User: The target is a bacterial YdhG-like domain-containing protein: MAKAPKSPAAKPALLSGGNPQIAKGEGDAPVQAYIAAMPGWKSDVGRRLDALIASAVPGVRKAVKWNSPFYGVEDRNWFLSFHCFTKHIKVAFFRGALLHPLPPGGSKQKDVRYLDIHEDAPFDEAQIADWVKQASQLPGERL

The starting minibinder is: SAMEILEEIENIIQEIINALKLLREEVRKVRSKGSPSEEDIKKLVFAGKYIISNIDTLIDEIEDLLRELAQ

Backbone model:
């Protein structure tokens, strides 16, 4: 059957830094569209992150907001997002200051910590999964 | 190189511009209601925090440019 009417079947646009421009939406589908549109090596990292988060937090809530995947436990309780930049993927832990060990990337926002994933850097699945588990148990960002 | 860093800076500036446009749209929606709810205010707060996250990245890139030029 023909799909619902919407803009012509065009691939998602990229911001000039390579960040997919996916309309905001709840659930897995918009997140998978974002990941599929991630350029080059970043798409594989996005798939690994998504799988790792879903495994670490059964029943995790997903959305695309602000052209970025968001992961949460319940409505309005978001603990993680990630975003494409030209040379890296930035993973934001909204309560990152409470995680152990402390994620390495600092923020001007007191509670936020980052993990920047670069193409040739080690991808420490065990550490990331542990941070995700911890973050999912903390009061996250509401909205 | 310094030129590559400047290109990244421009891309991040564009992301901040886009985020500000989205925030402006959200403010306009709240104004059309006449009286903001607690949920409306929380959405605006989060939008501001998200913009700050992009500014964190911008600052990192500008600091990288300084380091590049100091060598």
């Amino acid at each position: 059957m023909a799909k619902a009417p919407k803009s012509p079947a065009a691939k998602p646009a990229l911001l000039s830094g390579g960040n997919p421009q996916i309309a905001k939406g709840e659930g897995d589908a918009p997140v998978q569209a974002y990941i599929a549109a991630m350029p080059g090596w970043k798409s594989d990292v996005g798939r690994r992150l998504d799988a790792l988060i879903a495994s670490a937090v059964p029943g995790v809530r997903k959305a695309v907001k602000w052209n970025s995947p968001f992961y949460g436990v319940e409505d309005r309780n978001w603990f993680l997002s990630f975003h494409c930049f030209t040379k890296h993927i930035k993973v934001a832990f909204f309560r990152g200051a409470l995680l152990h060990p402390l994620p390495p990337g600092g923020s001007k926002q007191k509670d936020v910590r980052y993990l920047d994933i670069h193409e040739d850097a080690p991808f420490d699945e065990a550490q990331i999964a542990d941070w995700v588990k911890q973050a999912s148990q903390l009061p996250g960002e509401r909205l | 190189s310094a030129m590559e860093i400047l290109e990244e800076i421009e891309n991040i500036i564009q992301e901040i511009i886009n985020a500000l446009k989205l925030l402006r749209e959200e403010v306009r929606k709240v104004r059309s209601k006449g009286s903001p709810s607690e949920e409306d205010i929380k959405k605006l707060v989060f939008a501001g925090k998200y913009i700050i996250s992009n500014i964190d990245t911008l600052i990192d890139e500008i600091e990288d440019l300084l380091r590049e030029l100091a060598q």

Where does it sit?

Reply: Two binder helices lie across target strands and loops around Trp66, His83 and Phe85. All structures and binding outcomes here are computed, not measured.

User: I'll name binder residues as edits and target residues as their contacts. Ala19 to Tyr comes with Lys43 to Glu. Alanine rests against Trp66, lysine against Leu143. Would the complex be more or less stable?

Reply: More stable, by prediction, so both edits enter the running best. Tyrosine meets target Trp66 and His83 and hydrogen-bonds to Trp66's backbone, while glutamate pairs with Lys65. Either could contribute.

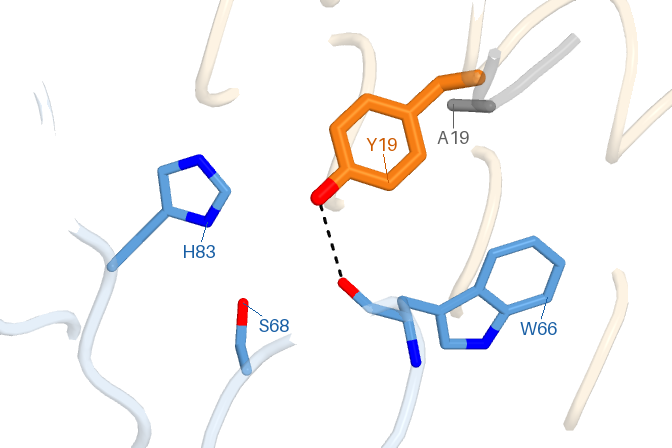
Ala19 to Tyr (old side chain gray, new orange) with target Trp66, Ser68 and His83 (blue). Here and below, any dashes link polar atoms that lie close in one sampled model; the text follows the consensus of the predictions, so the two can differ.

User: Tyr19 to Ser and Leu22 to Gly replace two residues touching Trp66. True or false: binding changes very little.

Reply: False; predicted binding deteriorates. Serine still touches target Trp66 but lacks the hydrogen bond, and glycine only grazes it. Both are probably too small to cover the ring.

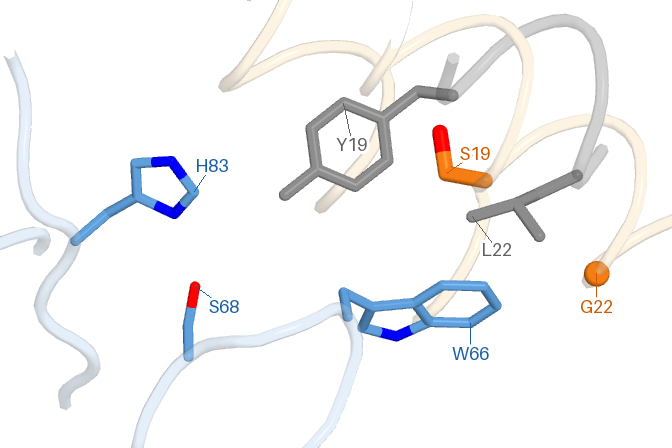
Tyr19 to Ser and Leu22 to Gly near target Trp66 and His83.

User: Take Phe46 to Leu, Ser53 to Gly and Asp56 to Ser. Phenylalanine contacts Phe70 and Phe94, serine touches Tyr114, and aspartate hydrogen-bonds to Ser107, Lys108 and Tyr114. Is affinity gained?

Reply: Yes, predicted affinity improves greatly, and all three are kept. Leucine meets target Leu143, while the others make little contact. Smaller side chains may let the binder settle differently: it shifts, its Tyr19 bonding to target His83 and its Glu26 to Trp66.

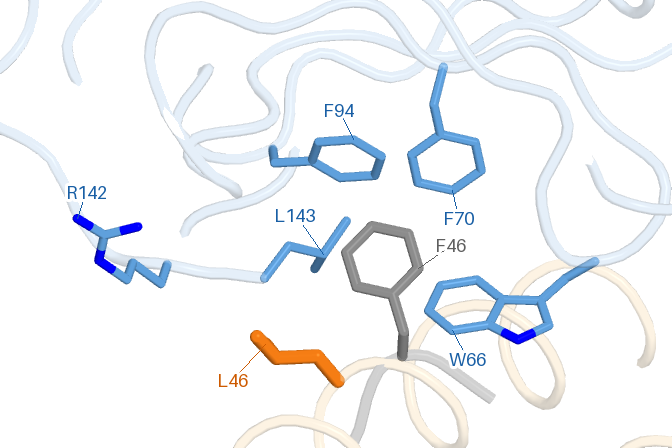
Phe46 to Leu among target Phe70, Phe94 and Leu143.

User: Next are Glu15 to Phe and Thr57 to Asp. Glutamate bonds to Ser16 and His83; threonine touches Phe85 and Lys90. The effect?

Reply: Neutral, as modelled, so the running best stays. In a shifted pose, phenylalanine reaches target Phe85 and aspartate bonds to Ser107, Gln109 and Tyr114. Binder Tyr19 loses Trp66, perhaps cancelling those gains.

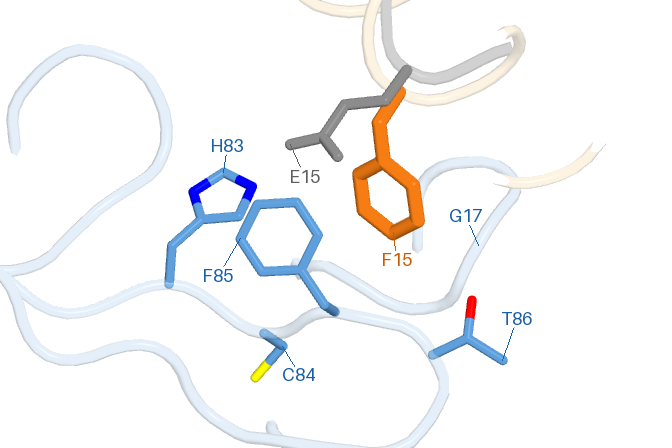
Glu15 to Phe, poses overlaid, near target His83 and Phe85.

User: Consider Tyr19 to Phe with Leu58 to Phe. Tyrosine bonds to Trp66 and His83; leucine lies against Phe85. Worth pursuing?

Reply: No, it is predicted to bind worse. Binder Phe58 keeps the Phe85 contact and Phe19 touches His83, but the missing hydroxyl's hydrogen bonds may matter.

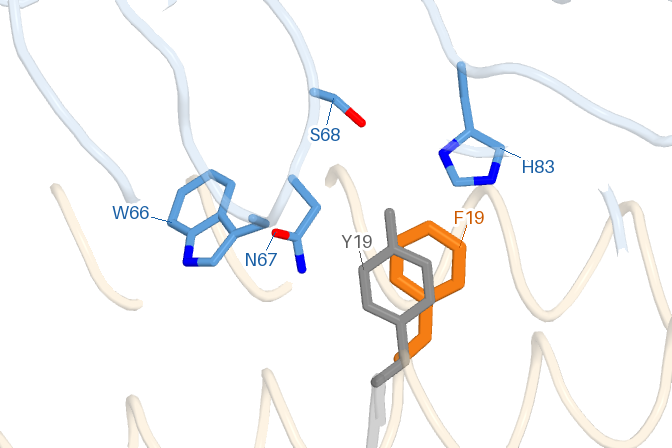
Tyr19 to Phe beside target Trp66 and His83.

User: What about Ile12 to Phe, Asn18 to Tyr and Lys49 to Gly? Isoleucine skims Gly17 and Thr86, asparagine bonds to Ser16, and lysine contacts Gln109. Improvement or liability?

Reply: A large predicted liability. The new rings reach target Ser16, Leu15 and Asn67, but glycine keeps only a backbone bond to Gln109. Binder Glu15 loses its His83 bond and Tyr19 its Trp66 packing, suggesting the edits disturb their neighbours.

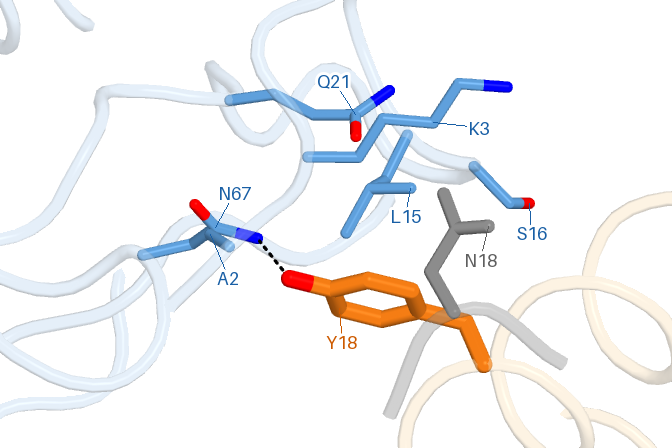
Asn18 to Tyr near target Leu15, Ser16 and Asn67.

User: Now Asn11 to Thr, Lys49 to Tyr and Ile51 to Trp. Asparagine brushes Ser16 and Gly17, lysine meets Gln109, and isoleucine meets Trp66. More or less stable?

Reply: Less stable, the prediction says. The replacements keep similar partners, but binder Tyr19 loses target Trp66, possibly crowded by the new tryptophan.

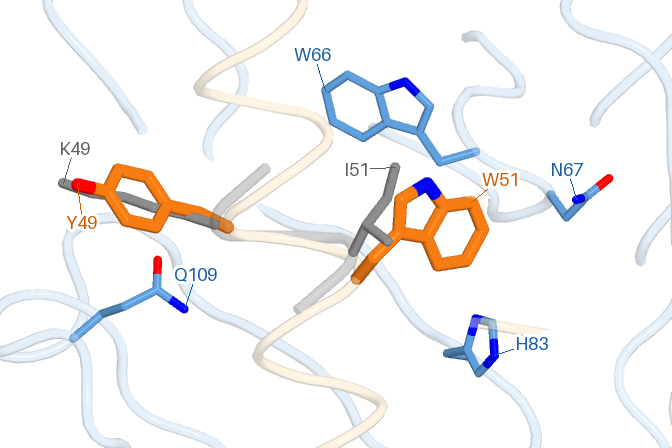
Lys49 to Tyr and Ile51 to Trp with target Trp66 and Gln109.

User: Lys42 to Tyr comes with Leu46 to Phe. Lysine has no lasting contact; leucine touches Leu143. True or false: binding hardly changes.

Reply: False; predicted binding improves, and both join the running best. Tyrosine bonds to target Glu141's backbone and lies against Arg142 and Leu143. Phenylalanine nestles among Trp66, Phe70, Trp78, Phe94 and Leu143, a hydrophobic pocket that plausibly suits a ring in this pose.

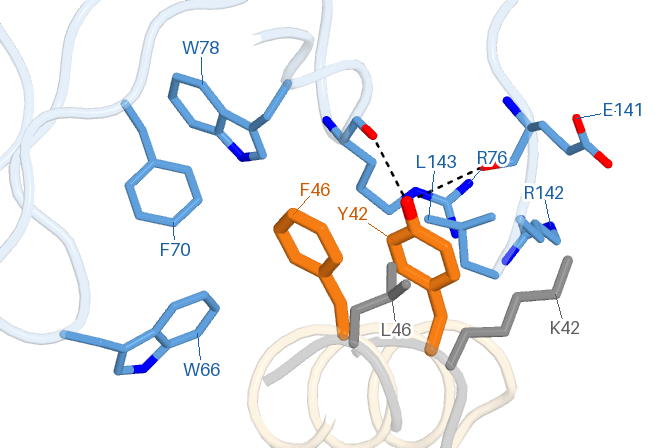
Leu46 to Phe and Lys42 to Tyr near target Phe70, Trp78 and Arg142.

User: Take Asn54 to Met and Glu61 to Gln. Both originals touch Phe85; asparagine bonds to His83, glutamate to Thr86. A gain in affinity?

Reply: No, computed affinity falls. Methionine touches target His83 and Phe85 without hydrogen bonding, and glutamine only skims the Thr86 loop. The lost polar contacts are a likely cost.

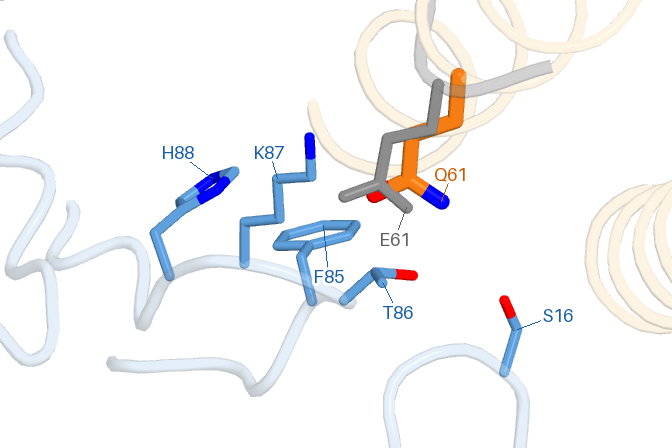
Glu61 to Gln beside target Phe85 and Thr86.

User: With Glu26 to Ala and Ala47 to Glu, the old glutamate bonds to Trp66 and the old alanine rests against it. In a word?

Reply: Negative, and strongly so in the prediction. Binder Ala26 loses contact, while Glu47 bonds to target Trp66. Partly burying a charge there may cost more than that bond repays.

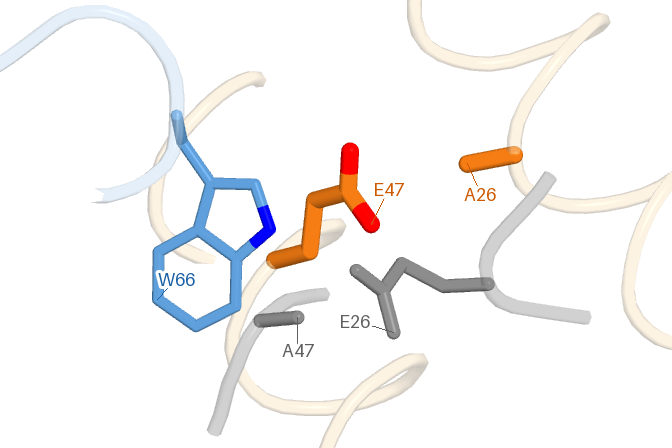
Ala47 to Glu and Glu26 to Ala around target Trp66.

User: Pair Tyr42 to Glu with Asn54 to Met. Tyrosine contacts Glu141 through Leu143; asparagine contacts His83 and Phe85. Worth pursuing?

Reply: No, expect weaker binding. Glutamate finds no stable partner, and methionine again touches target His83 without bonding. Either loss could explain it.

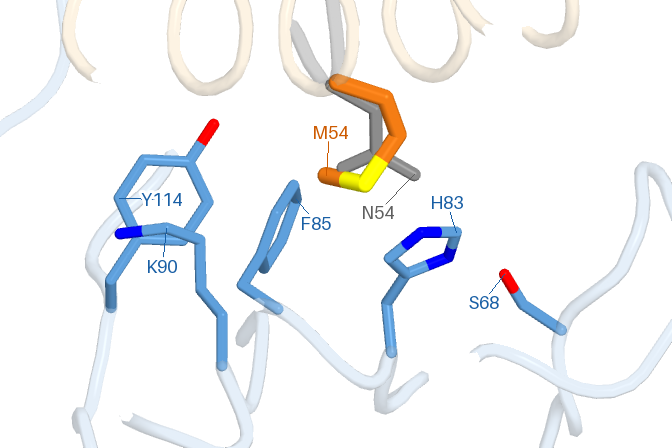
Asn54 to Met beside target His83 and Phe85.

User: And Glu8 to Arg with Leu58 to Ala? Glutamate grazes Thr86, and leucine sits against Phe85. Improvement or liability?

Reply: A predicted liability. Arginine approaches target Lys87, probably repelling it, while alanine scarcely reaches Phe85.

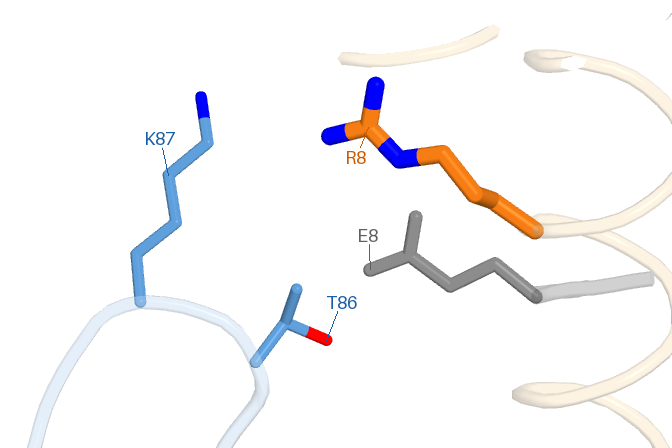
Glu8 to Arg near target Thr86 and Lys87.

User: Consider Glu15 to Asn, Tyr42 to Arg and Phe46 to Leu. Glutamate bonds to His83, tyrosine contacts Glu141 through Leu143, and phenylalanine occupies the aromatic pocket. More or less stable?

Reply: Less stable, as computed. Leucine keeps most pocket contacts, but asparagine bonds to target Ser16 instead of His83. Arginine retains the Glu141 bond while placing its charge beside Arg142, which is likely unfavorable.

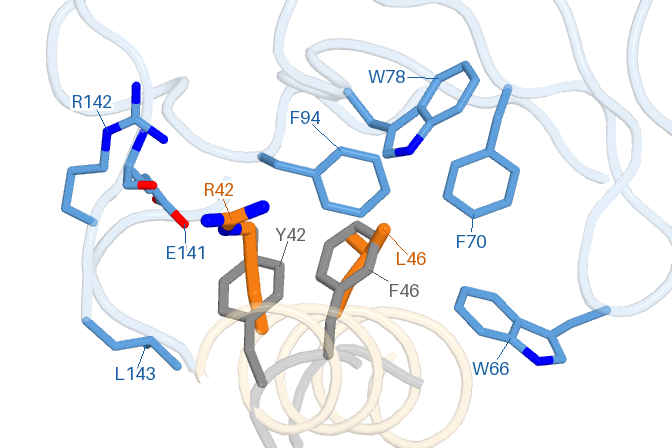
Phe46 to Leu and Tyr42 to Arg near target Phe70, Trp78 and Arg142.

User: Val45 to Leu comes with Glu61 to Arg. Valine brushes Leu143; glutamate holds Phe85 and Thr86. True or false: little changes.

Reply: False; modelled binding deteriorates sharply. Leucine adds no packing, while arginine gives up the bonds to target Thr86 and nears Lys87, probably trading attraction for repulsion.

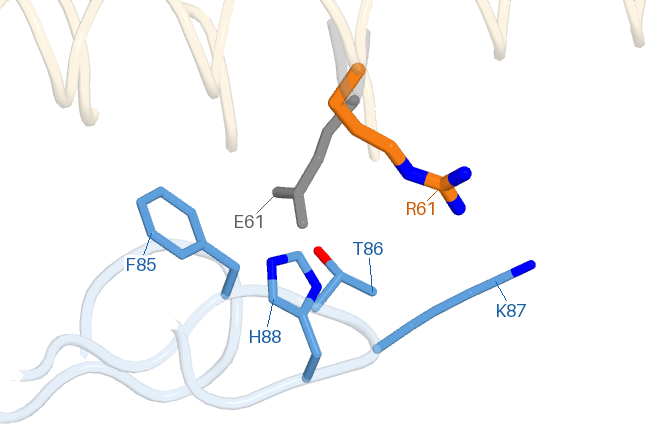
Glu61 to Arg near target Thr86 and Lys87.

User: Suppose Glu26 to Asp accompanies Glu61 to Arg. The glutamates bond to Trp66 and Thr86, respectively. Is affinity gained?

Reply: No, predicted affinity drops steeply. The binder sits differently, with aspartate pairing with target Lys108 and arginine lacking a steady partner. The glutamates may help hold the earlier pose.

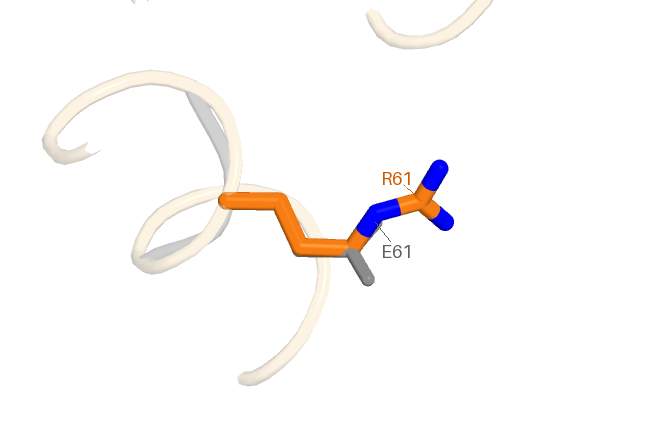
Glu61 to Arg, poses overlaid, with no target residue close enough to draw.

User: Thr57 to Leu and Leu58 to Val replace two residues touching Phe85, with threonine also meeting Lys90. The effect on binding?

Reply: Strongly negative, by prediction. Both replacements keep their partners, so local contacts don't explain it, although hydrogen bonds from the binder's first helix are lost.

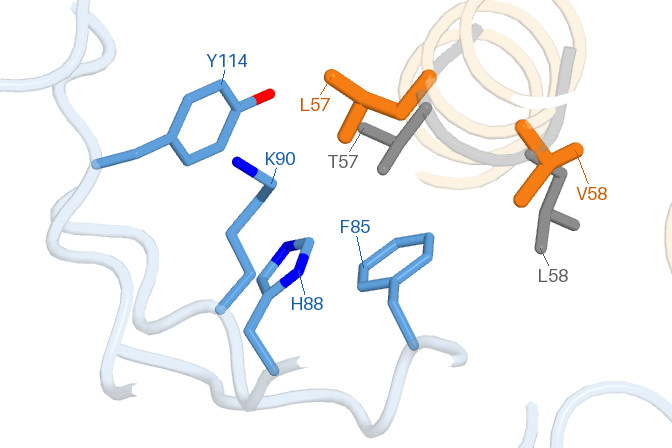
Thr57 to Leu and Leu58 to Val beside target Phe85 and Lys90.

User: Which design is best overall?

Reply: The one carrying Tyr19, Tyr42, Glu43, Gly53 and Ser56, with Phe46 restored. It is predicted to bind far better than the start: SAMEILEEIENIIQEIINYLKLLREEVRKVRSKGSPSEEDIYELVFAGKYIIGNISTLIDEIEDLLRELAQ

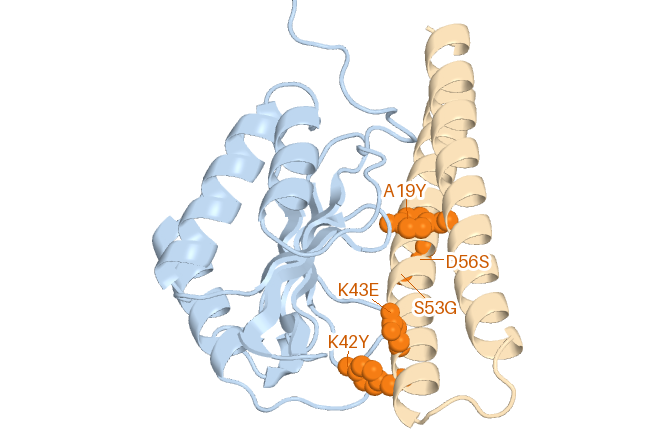
The final complex, target pale blue and binder pale orange, with changed side chains as orange spheres.

User: What does this target want from a binder?

Reply: Every trial combines edits, so individual roles are inferred. The predictions favor binder aromatics: Tyr19 bonding to target Trp66 and His83, Tyr42 against the target's C-terminus, and Phe46 in the aromatic pocket beside the unedited Tyr50. Nonpolar binder Leu22, Ala47 and Ile51 surround target Trp66, while Thr57 and Leu58 cover target Phe85. Small residues appear to suit binder positions 53 and 56.

They also favor hydrogen bonds from binder Glu26, Asn54 and Glu61 to target Trp66, His83 and Thr86, respectively. They disfavor stripping or crowding the packing around Trp66, a charge at binder position 47, and positive side chains near target Lys87 or Arg142.